Editing a minibinder against a NUDIX hydrolase

The binder covers a patch of a NUDIX hydrolase formed mainly by one helix and neighboring loops, where leucines lie among acidic and basic side chains. The binder itself is a helical protein of 74 residues.

Target sequence: MERFKITPAVYLVLIRNNSILLLRRFNTGFHDGEYDFPAGHVDSGETFSEAVFREVKEEVGIDIEPKDLELIHVIHKKQSDQERIEIYFRINNWKSEPKIMEPNKCDDLKWFSLDELPKNFMPHSRQALKCILGGIIYSEFGW

Starting binder: GPEEAMARLEESLKTRLLFAEVVEIHRRLAEARAYDLERRFYERVREGGRRGRVSDFAVEVVEDWTARFDRERQ

Predicted complex (target, then binder):
Amino acid sequence: MERFKITPAVYLVLIRNNSILLLRRFNTGFHDGEYDFPAGHVDSGETFSEAVFREVKEEVGIDIEPKDLELIHVIHKKQSDQERIEIYFRINNWKSEPKIMEPNKCDDLKWFSLDELPKNFMPHSRQALKCILGGIIYSEFGW
Amino acid sequence: GPEEAMARLEESLKTRLLFAEVVEIHRRLAEARAYDLERRFYERVREGGRRGRVSDFAVEVVEDWTARFDRERQ
Repeated sequence: MERFKITPAVYLVLIRNNSILLLRRFNTGFHDGEYDFPAGHVDSGETFSEAVFREVKEEVGIDIEPKDLELIHVIHKKQSDQERIEIYFRINNWKSEPKIMEPNKCDDLKWFSLDELPKNFMPHSRQALKCILGGIIYSEFGW
Repeated sequence: GPEEAMARLEESLKTRLLFAEVVEIHRRLAEARAYDLERRFYERVREGGRRGRVSDFAVEVVEDWTARFDRERQ
């Protein structure tokens, strides 16, 4: 019997001055027009940390060092007929100002105050943010 | 102390209680183990949210904290 398989994704949490960095999805066919943390799938043969280093450069064009990463939350998520593992890393320091690196997939990249989060912030990441701020390392979504 | 945290809460609620204040006040009350004040704090934040003095996100966070607080004290 074949074992169940899922693809993990890393999520990039940058916090500055009571604000978080979110991007708005565009032309991806999935939740377009909604804000989420920058994120991407982990490739075969790649550690979670390596995926984070790759994704911060590919998505928002910043440079970080291994000491700048902190695992802060994990979601076991069910979405329609798929199951996902979403691993949230806080990026504690970075060089350069974040910018849109994939304009064909993202049409806005913006700092949002925690007091003025967008209404169209994706619910699973909103839940993760609540957990992160409450010191909770693990949650489940969509079950 | 915890009384000062509650006084700060009431002053901020006259205009706008910011999320950073919610976190800091909660931390002070929890560290002091001022459970009656902590429960009062939760109630005041939710009331503030209904009057537009606290963000929707902060109210959601406090609702989660309330549920955990009630479960752990019962």

All interfaces here are generated by a model, and the effects on binding are predicted from them, not measured. Each mutant is made from and compared with the parent, meaning the best design so far. Edited positions always belong to the binder.

1. Q: Binder A20, in helix 2, only grazes target N18. What does A20→L do?
A: It is computed to be neutral, so the parent stays. L20 rests against target N18 and binder W65 meets target G134, but these contacts bring no clear gain.

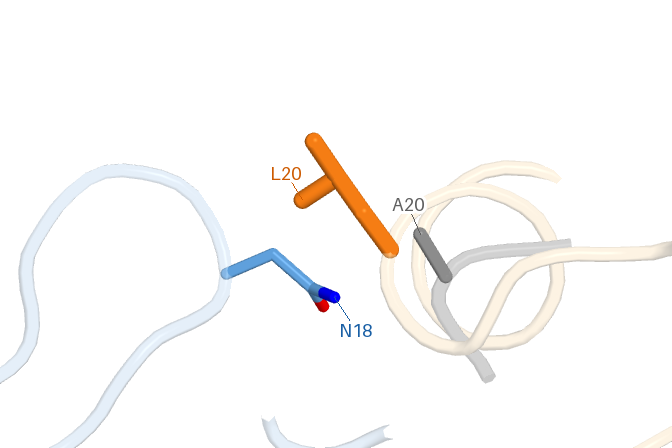
A20→L beside target N18, with the old side chain gray, the new one orange and target residues blue. The close-ups each come from a single predicted structure, whose polar contacts are dashed; the description keeps to bonds found in a majority of the models.

2. Q: In helix 4, F57 nestles among target L117, R126, L129, K130 and L133, while E60 forms a salt bridge with target R126. How does F57→K/E60→D fare?
A: The pair is computed to be strongly unfavorable, with no reliable placement of the binder. A charge among leucines or a shorter acid could be responsible.

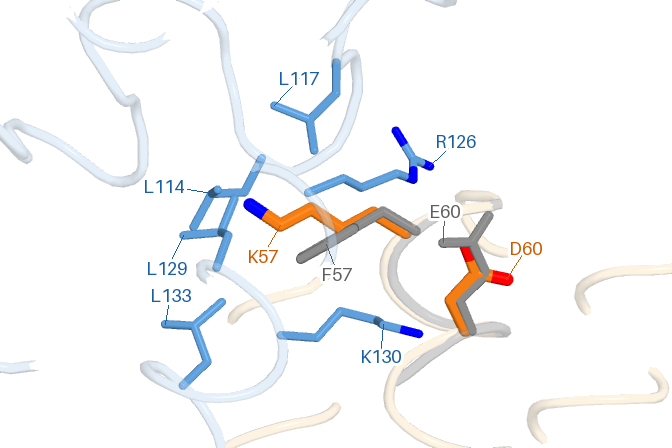
F57→K/E60→D overlaid on the parent's pose, near target L117, R126, L129, K130 and L133.

3. Q: The binder's loop residue L18 leans on target D115, and A20 grazes target N18. What follows from L18→S/A20→L?
A: The computed effect is neutral, and neither edit is kept. S18 hardly reaches target D115, while L20 lies against target N18. The leucine at binder position 18 seems dispensable.

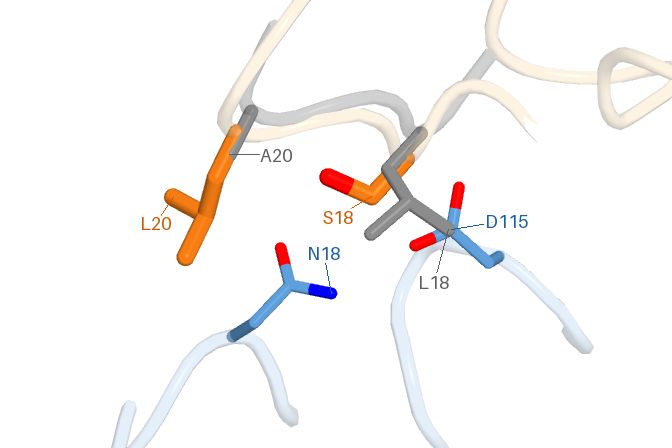
L18→S/A20→L with target N18 and D115.

4. Q: F19, in helix 2, contacts target L114 and L133, and its backbone hydrogen-bonds to target D115. With A20 at the edge of target N18, what does F19→H/A20→S do?
A: This mutant is computed to be unfavorable. H19 loses target L133 but keeps the other contacts, and S20 still just brushes target N18. A polar ring probably suits the leucines less well, though neither edit is isolated.

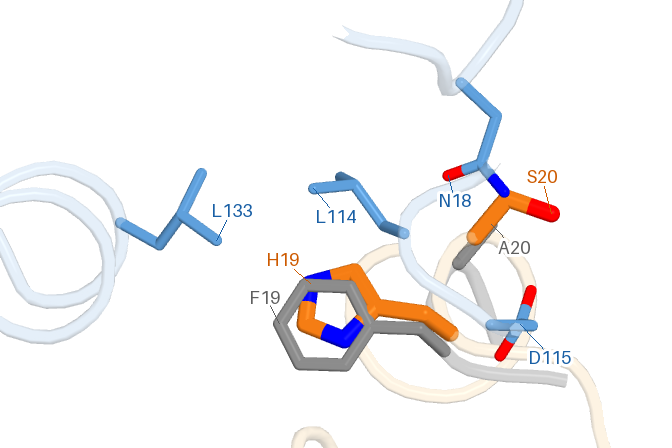
F19→H/A20→S with target N18, L114, D115 and L133.

5. Q: Loop residue R16 bonds to the backbone of target D115 and pairs with target E116, while F57 sits among the target's leucines. What about R16→L/F57→Y?
A: The result is computed to be strongly unfavorable, and the binder's position becomes uncertain. The cost may lie in removing arginine's polar contacts, burying tyrosine's hydroxyl, or both.

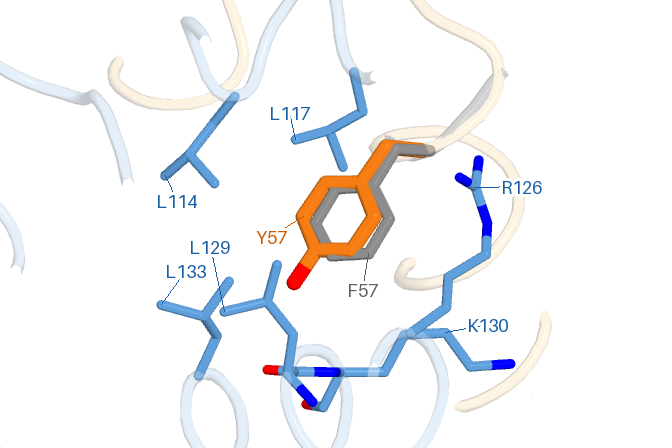
F57→Y overlaid on the parent's pose, near target L117, R126, L129, K130 and L133.

6. Q: F19 covers target L114 and L133, and E60 pairs with target R126. How does F19→H/E60→W compare?
A: It is computed to be strongly unfavorable, and no dependable complex emerges. Losing the acid plausibly compounds poorer nonpolar packing at position 19.

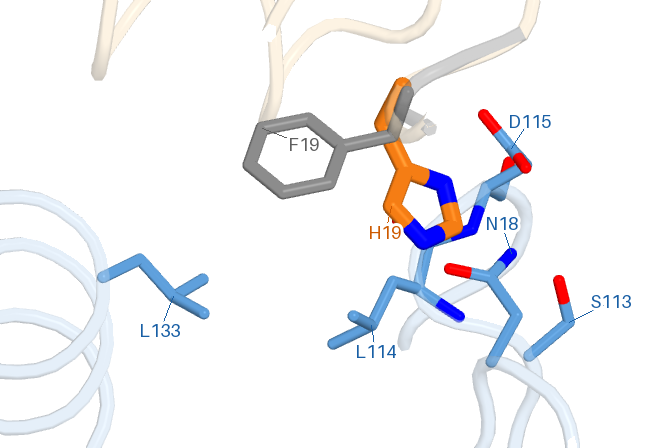
F19→H overlaid on the parent's pose, near target L114, D115 and L133.

7. Q: D56, in helix 4, skims target R126, the partner of E60. What comes of D56→P/E60→R?
A: Together they are computed to be strongly unfavorable, leaving the pose unresolved. Removing two acids and adding a positive charge near target R126 may cause repulsion, and proline could also disturb the helix.

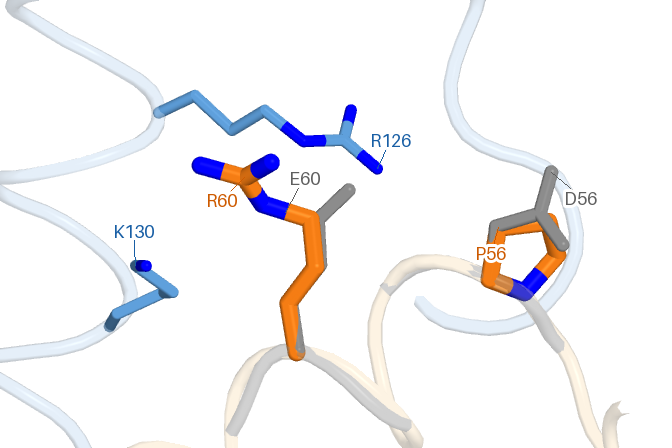
D56→P/E60→R overlaid on the parent's pose, near target R126 and K130.

8. Q: Binder L18 rests on target D115, and F19 on target L114 and L133. What does L18→P/F19→I bring?
A: This mutant is computed to be strongly favorable and becomes the parent. I19 keeps both leucine contacts and the backbone bond, and also presses on target D115, which P18 scarcely touches. Binder S55 gains a hydrogen bond to target D115 as binder R16 loses its own, and binder W65 meets target G134. Proline may stiffen the loop while branched isoleucine fits more snugly, but the credit cannot be divided.

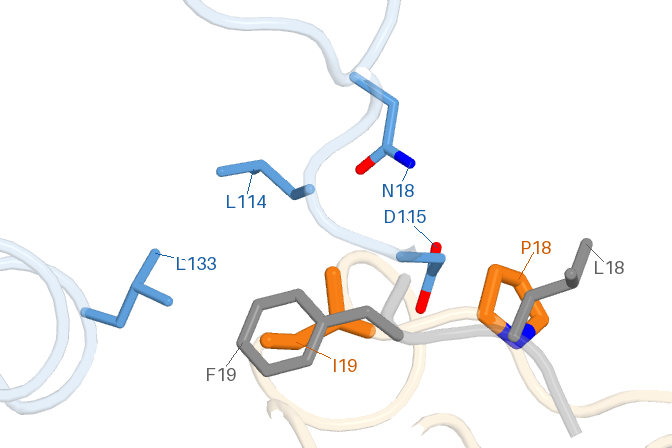
L18→P/F19→I with target N18, L114, D115 and L133.

9. Q: E60 pairs with target R126, and R68, farther along helix 4, lies against target I136. What happens with E60→R/R68→A?
A: Against the new parent, it is computed to be strongly unfavorable. R60 loses the salt bridge and merely brushes target K130, while A68 makes no lasting contact. Both losses may matter.

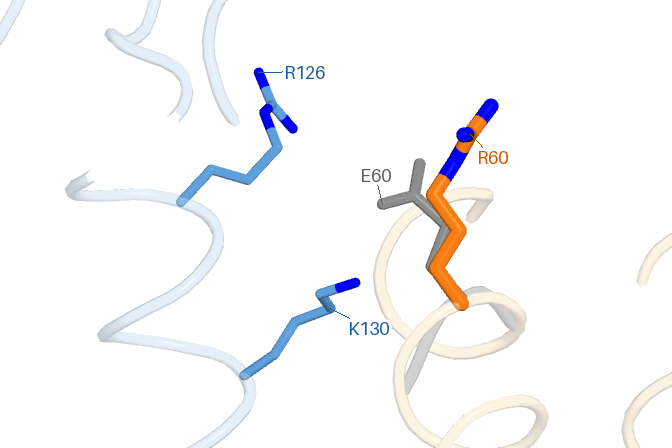
E60→R with target R126 and K130.

10. Q: F57 fills the pocket around target L117, L129 and L133, and E60 bridges to target R126. How does F57→H/E60→M fare?
A: The combination is computed to be strongly unfavorable, with no trustworthy pose. Histidine is more polar than phenylalanine and methionine cannot form a salt bridge, so either could contribute.

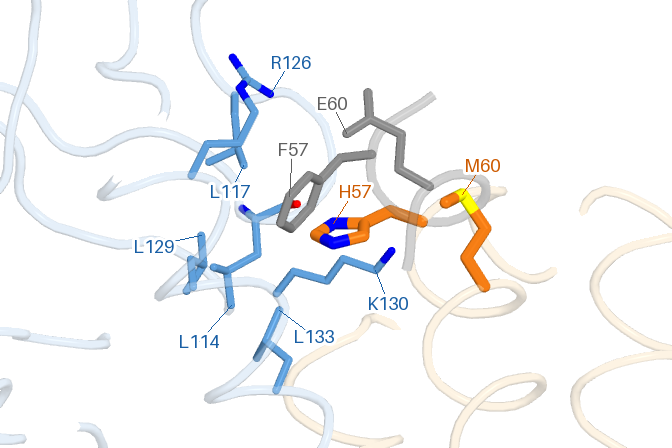
F57→H/E60→M with target L117, R126, L129, K130 and L133.

11. Q: F57 touches target R126 and K130 as well as the leucines. What does F57→D do alone?
A: This single edit is computed to be strongly unfavorable, and the model cannot place the binder reliably. Despite the nearby positive charges, the pocket appears to need nonpolar bulk, which the long stems of arginine and lysine can also pack against.

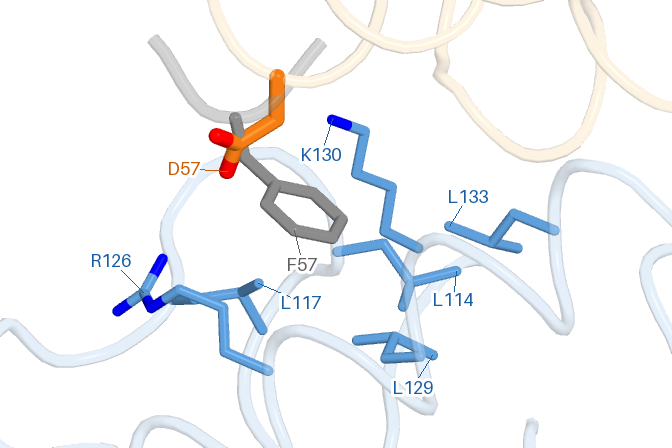
F57→D with target L117, R126, L129, K130 and L133.

12. Q: With F57 in the leucine pocket and R68 on target I136, what is the effect of F57→H/R68→K?
A: The effect is computed to be strongly unfavorable, and the arrangement is uncertain. Lysine preserves the charge at 68, making histidine the likelier cause, though that remains an inference.

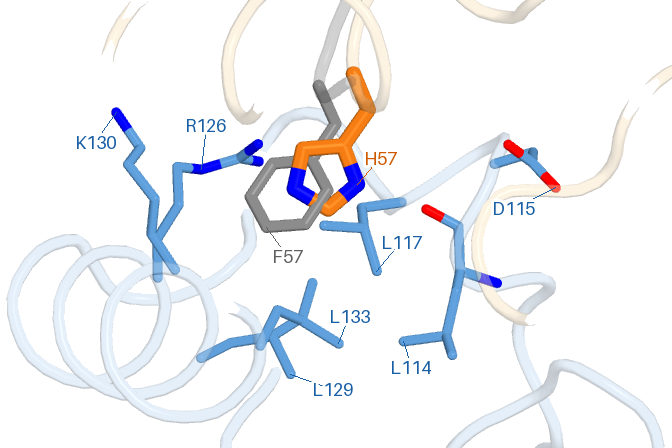
F57→H with target L117, R126, L129, K130 and L133.

13. Q: Glutamate reaches farther than aspartate. How does F57→E fare where the ring meets the target's leucines, R126 and K130?
A: It too is computed to be strongly unfavorable. E57 only skims target L114 through L117. Binder E60 loses its bridge to target R126, and binder V61 leaves target K130, suggesting that the ring holds its neighbors in place.

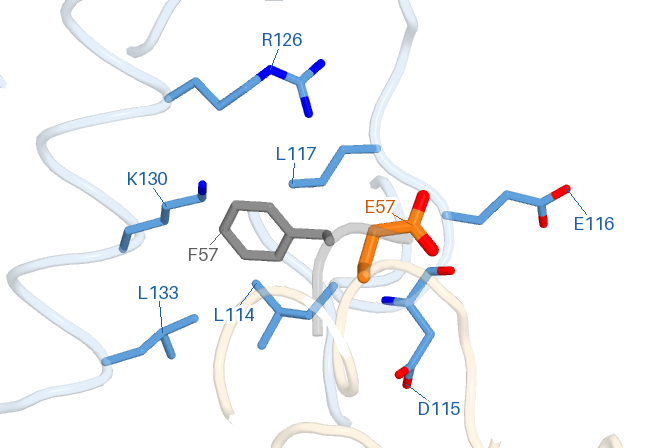
F57→E with target L114, D115, E116, L117, R126, K130 and L133.

14. Q: In this parent, R16 just brushes target D115, while E60 pairs with target R126. What does R16→Y/E60→K do?
A: The mutant is computed to be strongly unfavorable and has no well-defined pose. Since R16 makes little contact, charge reversal at 60 is the more plausible explanation.

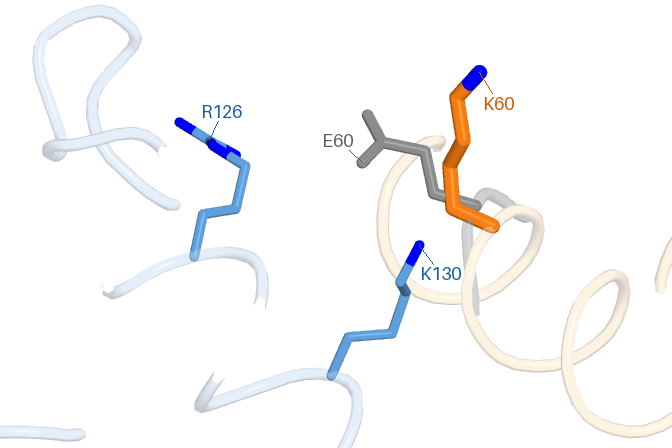
E60→K with target R126 and K130.

15. Q: I19 contacts target L114, D115 and L133, and loop residue S55 hydrogen-bonds to that same aspartate. What about I19→T/S55→L?
A: These edits are computed to be strongly unfavorable, with no convincing placement. Threonine offers less nonpolar surface, and leucine replaces a small hydrogen-bond donor with bulk. Either might disrupt the fit.

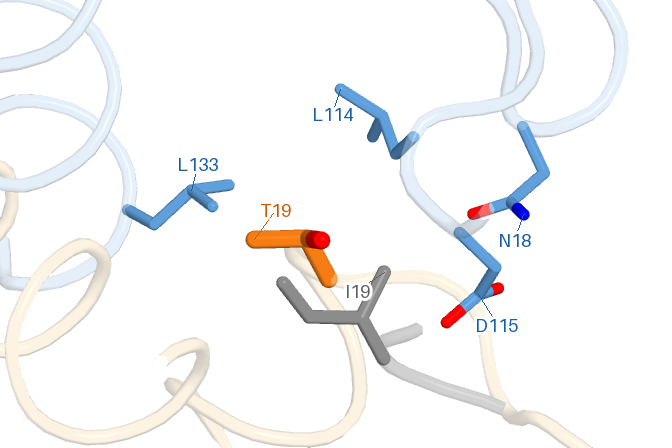
I19→T overlaid on the parent's pose, near target N18, L114, D115 and L133.

16. Q: V23, in helix 2, sits against target L133, and R68 against target I136. How does V23→Q/R68→A compare?
A: It is computed to be unfavorable. Q23 hardly reaches target L133 and A68 has no stable partner, so reduced packing at one or both sites is the likely cost.

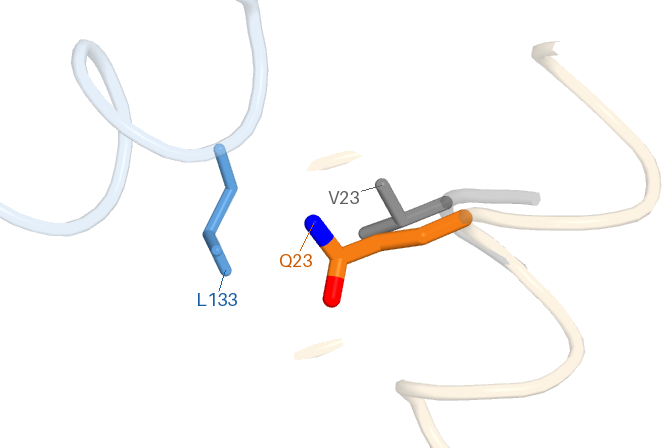
V23→Q with target L133.

17. Q: I19 spans target L114, D115 and L133, and E60 bridges to target R126. What follows from I19→V/E60→R?
A: The change is computed to be unfavorable. V19 loses target L133, R60 only grazes target K130, and binder F57 loses target R126. Binder A20 gains packing and a backbone hydrogen bond with target N18, which may explain why the penalty is milder than in the other E60→R mutants.

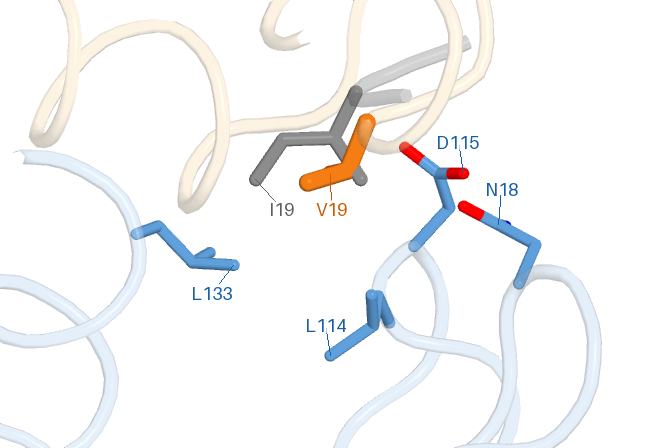
I19→V with target N18, L114, D115 and L133.

18. Q: A20 makes only glancing contact with target N18. What does A20→L do in the parent carrying P18 and I19?
A: Here it is computed to be favorable, and it is kept. L20 lies against target N18 and L114, with a backbone hydrogen bond to the former, and binder E60 adds a salt bridge to target K130. The same edit is neutral in the starting design, so the changes at 18 and 19 probably position the leucine better.

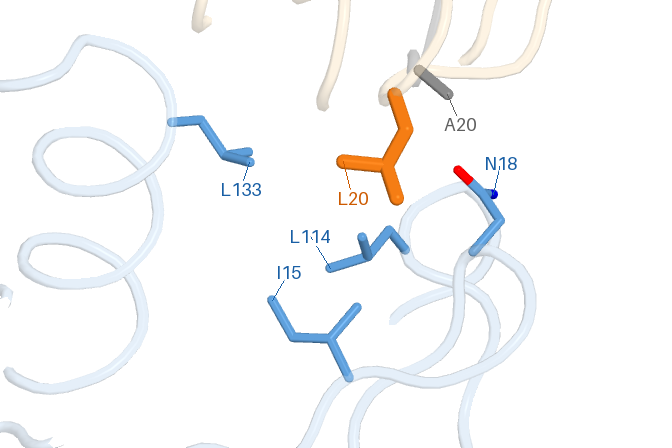
A20→L with target I15, N18, L114 and L133.

The best design overall carries L18→P/F19→I/A20→L and is computed to be strongly favorable relative to the start, with a confidently predicted interface.

Final binder: GPEEAMARLEESLKTRLPILEVVEIHRRLAEARAYDLERRFYERVREGGRRGRVSDFAVEVVEDWTARFDRERQ

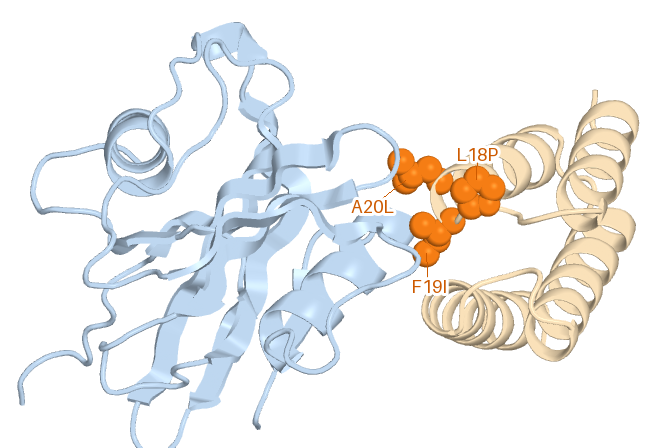
The final complex, with the target pale blue, the binder pale orange and side chains that differ from the start as orange spheres.

What does this target want from a binder? The predictions favor a nonpolar core with matching polar contacts around it. Phenylalanine at binder position 57 fills the pocket of target L117, L129 and L133. Isoleucine at 19, introduced with proline at 18, covers target L114 and L133, supported by leucine at 20 and valine at 23. In the modelled complex, binder S55 bonds to target D115, the acids E60 and D64 face the target's basic R126 and K130, and binder V61, W65 and R68 extend the packing over target K130, G134 and I136.

Above all, the predictions argue against an acid at 57. With less certainty, since these edits come in pairs, they also disfavor other polar replacements at 57, giving up glutamate at 60, a polar or smaller side chain in place of isoleucine at 19, bulk at 55, and loss of packing at 23 and 68.